Biochemist: What is the starting design, and how does it sit?

Structural biologist: It is a helical minibinder of 92 residues against profilin from Trichoplax. Every structure and binding effect here is a computed prediction, not a measurement.

Biochemist: The target sequence is: MSWDGFITKIVASGKVAQAAIYGRDGCIWALSPGFQLSGDEVKVILDYKKNISSLKTDGFTVNGVKYTLLTVAQDQCMLIGTAQQGGGVYISFTKQAFVLGTYTHSMQPGPCETVISETAEELIKLGY

The starting binder is: DIRQEIIDILFDFEKIIDIIIEAAKKYESEEVREDLNELKDDLEEIVEKILKHADNEEASPILMHQFDVLTHSVFRQLKKILKKYEEKKEKN

This is the structural model for those sequences.
């Protein structure tokens, strides 16, 4: 399965608004249409452990949308962010990558988290 | 009705805490207890914020959304912890 194939499946679920897979080196592996992080946004995500307090107080952006870090789910080092106007973002890390998905204010966070968590687990099982 | 939504959140919190406590009694493992306590602490933190800001109409929808997010994540993580422990038990 190609990296684009993973993104197509995520979006086709109807439970994730936009999605991306980035390598830990910052390279794009796959993006949903019209969605991309800036280099600064990727760097903030990759360096999250150094900045947890700032991410919780000052927030961070994903494709220009601001989120505040709510918590880090320990089982996958999953960053869980929420936006003030509703919606949120899940970012799950693997050995070589991170898998990112957003939901809007009209979507449910639980199903979005599940899709992103399962995608990251699939990458881990494949050795990524 | 903001008051009713807060009451519903407190009811859901009590249910989740009961599930965590029952799991802790069932599994006599320091590792399992530590994992469950971390989940319990996360939930207690957001509930405390909800109660502290209960009369603030602007903060309440944000905190209720955050509680919903944490609740789903806690249940997902809880399932993984319990599955992990059951797999260890089968190997022994």
């Amino acid at each position: 399965m190609s990296w684009d194939g993973f993104i197509t499946k995520i979006v086709a679920s109807g439970k994730v608004a936009q999605a991306a897979i980035y390598g830990r080196d910052g390279c794009i592996w796959a993006l949903s249409p019209g969605f991309q992080l800036s280099g600064d946004e990727v760097k903030v995500i990759l360096d999250y452990k150094k900045n947890i307090s700032s991410l919780k107080t000052d927030g961070f952006t994903v494709n220009g949308v601001k989120y505040t870090l709510l918590t880090v789910a320990q089982d996958q080092c999953m960053l869980i962010g929420t936006a003030q106007q509703g919606g949120g973002v899940y970012i799950s890390f693997t050995k070589q990558a991170f898998v990112l998905g957003t939901y809007t204010h009209s979507m449910q966070p639980g199903p979005c988290e599940t899709v992103i968590s399962e995608t990251a687990e699939e990458l881990i099982k494949l050795g990524y | 009705d903001i008051r009713q939504e807060i009451i519903d959140i407190l009811f859901d919190f009590e249910k989740i805490i009961d599930i965590i406590i029952e799991a802790a009694k069932k599994y006599e493992s320091e590792e399992v207890r530590e994992d469950l306590n971390e989940l319990k602490d996360d939930l207690e933190e957001i509930v405390e914020k909800i109660l502290k800001h209960a009369d603030n109409e602007e903060a309440s929808p944000i905190l209720m959304h955050q509680f919903d997010v944490l609740t789903h994540s806690v249940f997902r993580q809880l399932k993984k912890i319990l599955k992990k422990y059951e797999e260890k038990k089968e190997k022994n």

Structural biologist: The binder's third helix lies across target strands and a helix. Its His65, Gln66 and Val69 cover the patch around target Leu70, Thr82 and Tyr103. Further along, binder Ser73, Arg76 and Lys80 meet an acidic region formed by target Asp75, Glu113 and Glu121.

Biochemist: What does Glu38 to Lys do, in the binder's second helix?

Structural biologist: Predicted affinity increases, making this variant the incumbent, the best so far. Glutamate only grazes target Gln74. Lysine rests against it and hydrogen-bonds to target Thr71 and the Val72 backbone, probably because it offers donors that glutamate lacks.

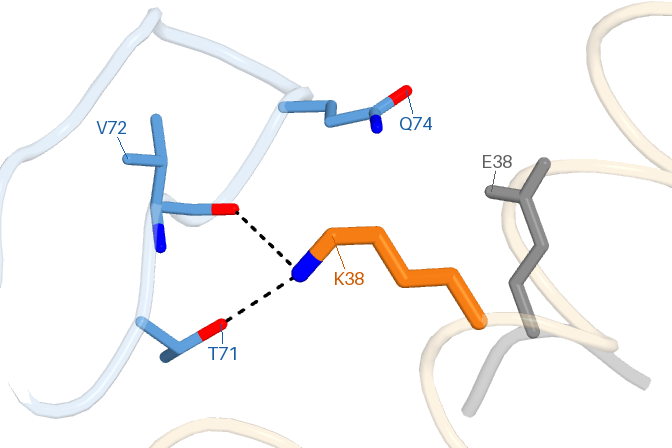
Glu38 to Lys near target Thr71, Val72 and Gln74, with the old side chain gray, the new one orange and target residues blue. Throughout, dashed lines are the polar contacts of just the one model drawn; a bond that most other predictions lack is treated as absent in the text.

Biochemist: And Lys89 to Glu, late in the third helix?

Structural biologist: It scores below the incumbent and is dropped. Neither side chain holds a target contact, and small shifts around binder His65 and Leu70 offer no clear explanation.

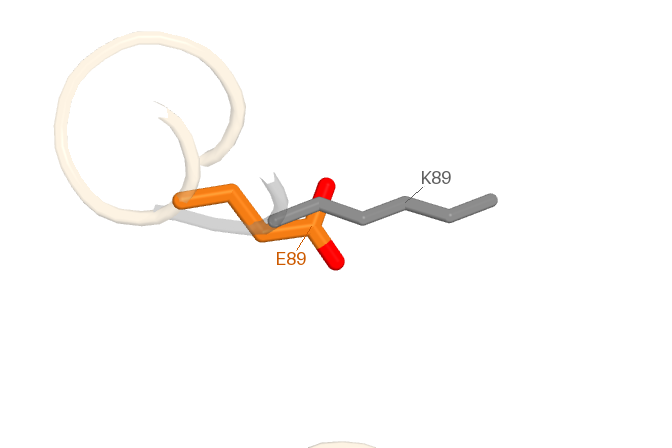
Lys89 to Glu, with the old binder overlaid on the new pose and no target residue close enough to draw.

Biochemist: What about Ser73 to His, midway along that helix?

Structural biologist: The calculation strongly disfavors it. Histidine keeps the hydrogen bond to target Glu113 and adds contact with Ala73 and Ile80. However, binder Lys38 and Asp42 lose their bonds to target Thr71, and binder Arg76 loses its salt bridge to Asp75. The ring may push neighbors out of position.

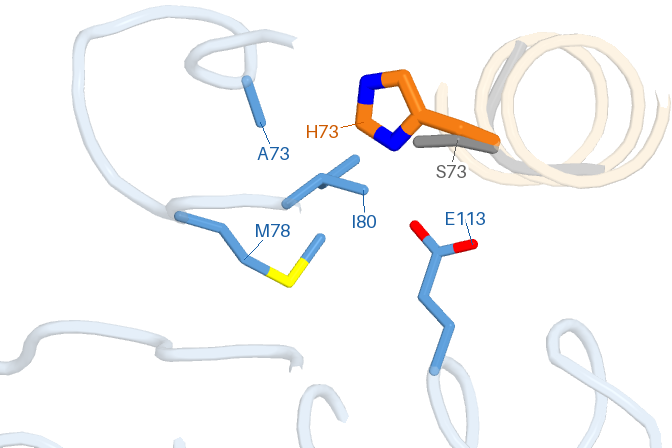
Ser73 to His among target Ala73, Met78, Ile80 and Glu113.

Biochemist: His65 to Tyr, on the same helix?

Structural biologist: That is expected to hurt badly. Histidine sits against target Thr82 and hydrogen-bonds to Tyr103 and the Gly87 backbone. The tyrosine variant cannot be placed reliably, so the cause is uncertain.

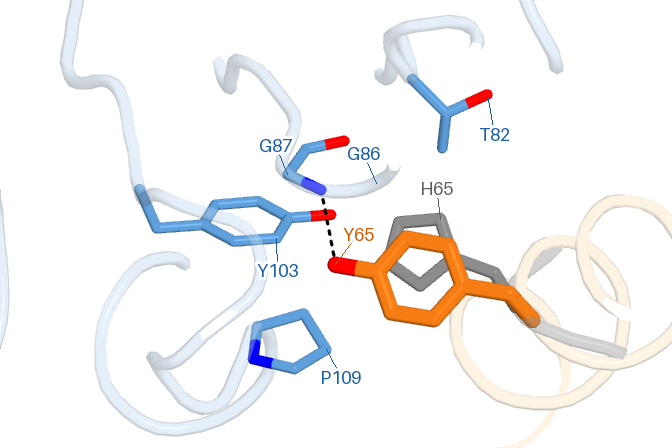
His65 to Tyr near target Thr82, Gly86, Gly87 and Tyr103.

Biochemist: How does Asp35 to Asn fare, in the second helix?

Structural biologist: It is favored by the calculation and joins Lys38 in the incumbent. Aspartate hardly reaches target Gln74, whereas asparagine settles against it. Removing a negative charge near target Asp75 may ease repulsion.

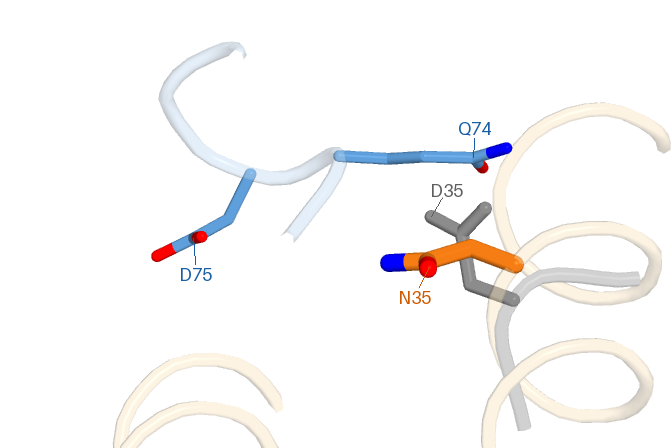
Asp35 to Asn beside target Gln74 and Asp75.

Biochemist: Glu5 to Arg, in the first helix?

Structural biologist: Predicted affinity is essentially unchanged, so the incumbent stays. Neither residue engages the target.

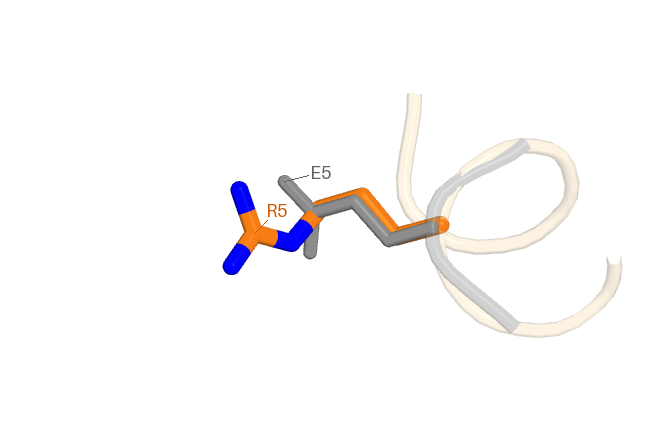
Glu5 to Arg, with no target residue near enough to show.

Biochemist: What about His65 to Tyr, Arg76 to Leu and Lys80 to Arg together?

Structural biologist: The combination scores above the incumbent and replaces it. Tyr65 keeps contact with target Thr82 and Gly86 and bonds to the Gly87 backbone, though it loses Tyr103. Leu76 gives up arginine's salt bridges to target Asp75 and Glu113, lying against Gly110 and Glu113 instead. Arg80 now bridges both acids, while lysine's link to Glu121 goes.

Plausibly Arg80 takes over the charge pairing while leucine covers the surface exposed by a glycine. No single substitution can take the credit, and tyrosine's earlier result suggests that its effect depends on context.

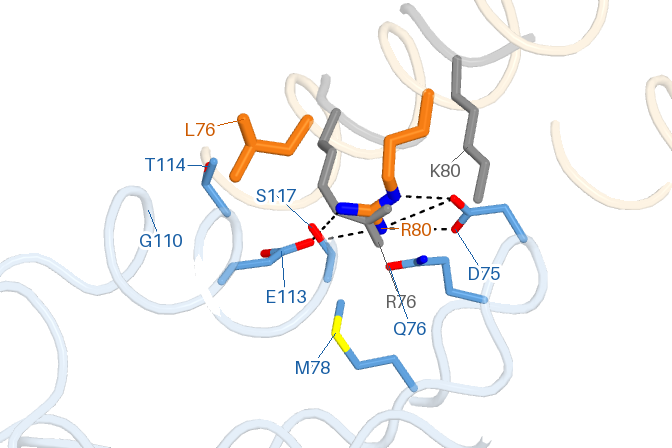
Lys80 to Arg and Arg76 to Leu near target Asp75, Gly110, Glu113 and Ser117.

Biochemist: Then Leu76 to Thr?

Structural biologist: Predicted affinity decreases sharply, so leucine stays. Threonine still touches target Glu113 but misses Gly110, and binder Arg80, Ile81 and Lys84 lose contacts with target Asp75. It is probably too short, and its branched shape suits helices less well.

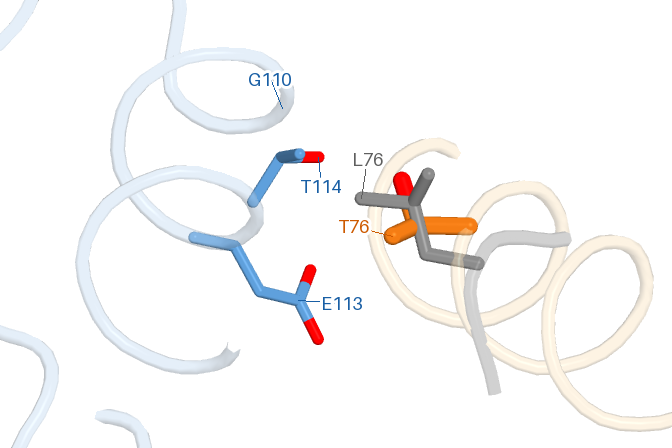
Leu76 to Thr facing target Gly110, Glu113 and Thr114.

Biochemist: Asn35 to Arg and Lys40 to Ile in the second helix, with Gln77 to Glu in the third?

Structural biologist: This variant scores far below the incumbent. Arg35 loses asparagine's light touch on target Gln74 and Asp75, Glu77 loses glutamine's contact with target Ala73, and position 40 has no steady partner either way. Another acid near the acidic region could be costly, but the effects cannot be separated.

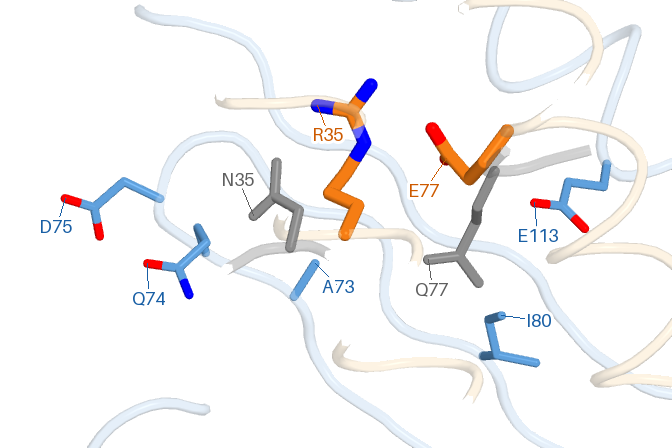
Gln77 to Glu and Asn35 to Arg near target Ala73, Gln74, Asp75 and Glu113.

Biochemist: Lys84 to Glu, further along the third helix?

Structural biologist: The calculation sees little difference, and lysine is kept. Its hydrogen bond to the backbone of target Asp75 disappears with nothing in its place, so that bond seems dispensable.

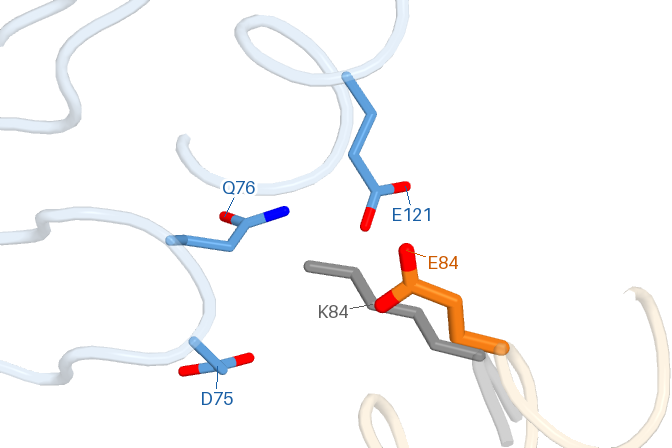
Lys84 to Glu near target Asp75, Gln76 and Glu121.

Biochemist: What happens with Val69 to Asp?

Structural biologist: It is heavily disfavored by the calculation. Valine nestles among target Leu70, Thr82 and Pro109, while aspartate leaves the binder without a dependable placement. Burying a charge in this largely nonpolar patch is the likely problem.

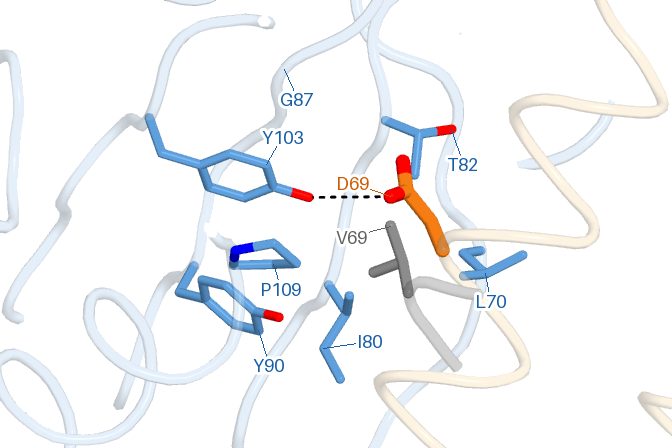
Val69 to Asp near target Leu70, Thr82, Tyr103 and Pro109.

Biochemist: Phe11 to Lys, in the first helix?

Structural biologist: It scores about level with the incumbent and is not adopted. Neither side chain has a lasting contact with profilin.

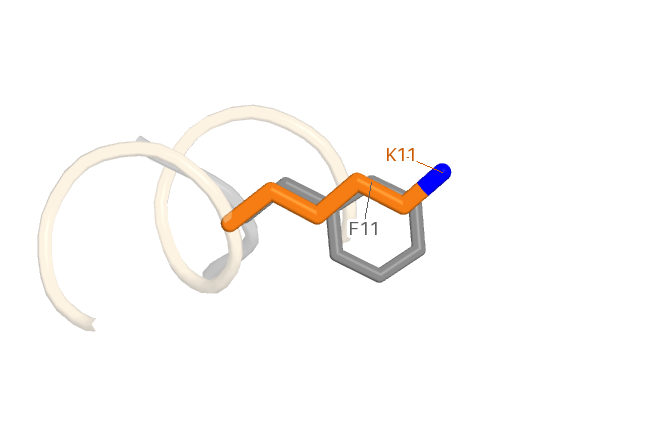
Phe11 to Lys, with no target residue within drawing range.

Biochemist: And Lys84 to Tyr?

Structural biologist: Predicted affinity drops steeply, and the modelled arrangement becomes unreliable. Losing lysine's bond to target Asp75 is an unlikely explanation, since glutamate loses it harmlessly. The bulky ring may be responsible, but no contacts confirm that.

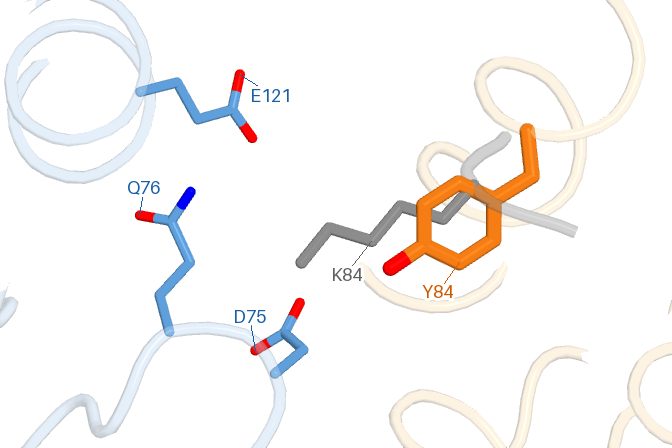
Lys84 to Tyr near target Asp75, Gln76 and Glu121.

Biochemist: Glu34 to Arg, in the second helix?

Structural biologist: That is expected to hurt, so glutamate remains. Arginine replaces a faint touch on target Gln74 with a salt bridge to Asp75. The contacts do not explain the decline, though an exposed salt bridge often contributes little.

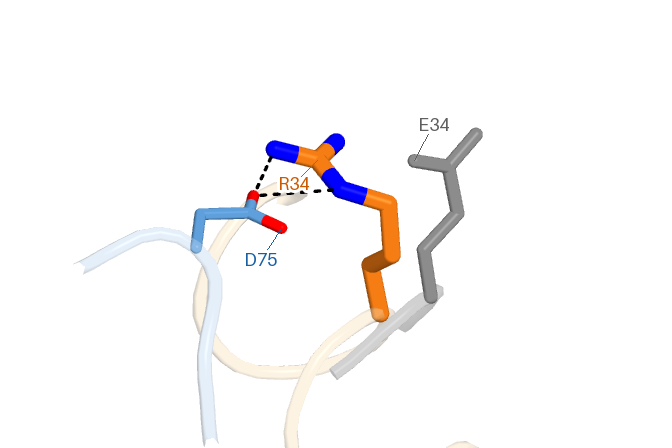
Glu34 to Arg beside target Asp75.

Biochemist: How about Ser73 to Lys?

Structural biologist: It scores far below the incumbent. Serine hydrogen-bonds to target Glu113, and although lysine's charge might seem to suit that partner, no trustworthy complex emerges. Together with the histidine result, this suggests there is room only for a small residue.

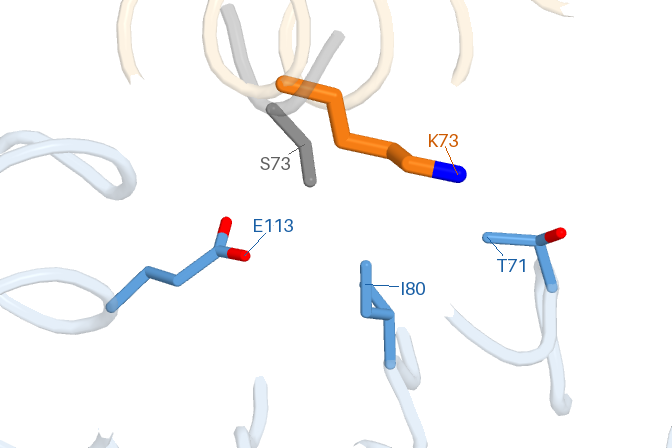
Ser73 to Lys near target Thr71, Ile80 and Glu113.

Biochemist: And Lys38 to Ser, Glu45 to Trp and Leu76 to His together?

Structural biologist: The calculation strongly disfavors the set. Ser38 loses the hydrogen bonds to target Thr71 and Val72. Trp45 gives up a salt bridge to target Lys56 and only brushes Leu70. His76 loses target Gly110 and scarcely meets Glu113. Each loss could matter, but their shares are unknown.

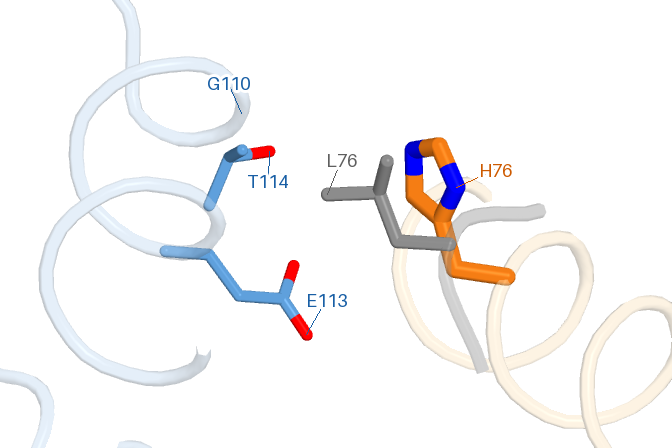
Leu76 to His facing target Gly110, Glu113 and Thr114.

Biochemist: Which design is best overall?

Structural biologist: The one carrying Asp35 to Asn, Glu38 to Lys, His65 to Tyr, Arg76 to Leu and Lys80 to Arg. It scores far above the start, and its interface is predicted with confidence.

Its sequence is: DIRQEIIDILFDFEKIIDIIIEAAKKYESEEVRENLNKLKDDLEEIVEKILKHADNEEASPILMYQFDVLTHSVFLQLKRILKKYEEKKEKN

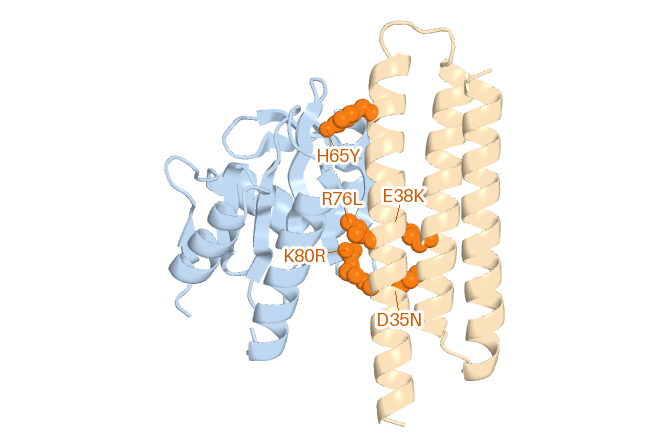
The final complex, with the target pale blue, the binder pale orange and side chains that differ from the start as orange spheres.

Biochemist: So what does this target want from a binder?

Structural biologist: Along the binder's third helix, the predictions favor nonpolar Val69 against target Leu70 and Pro109, a small hydrogen-bonding Ser73 at Glu113, and Leu76 over Gly110. Binder Gln66 bonds to target Thr82, and Arg80 pairs with Asp75 and Glu113. Arg80 and Tyr65 are favored only as part of the combination with Leu76.

On the binder's second helix, they favor neutral Asn35 and a long donor, Lys38, reaching target Thr71 and Val72. Binder Asp42 and Glu45 add polar links to target Thr71 and Lys56.

They argue against aspartate at binder position 69, large residues at 73, threonine at 76, tyrosine at 84, arginine at 34 and glutamate at 89. Extra contacts alone do not guarantee higher predicted affinity.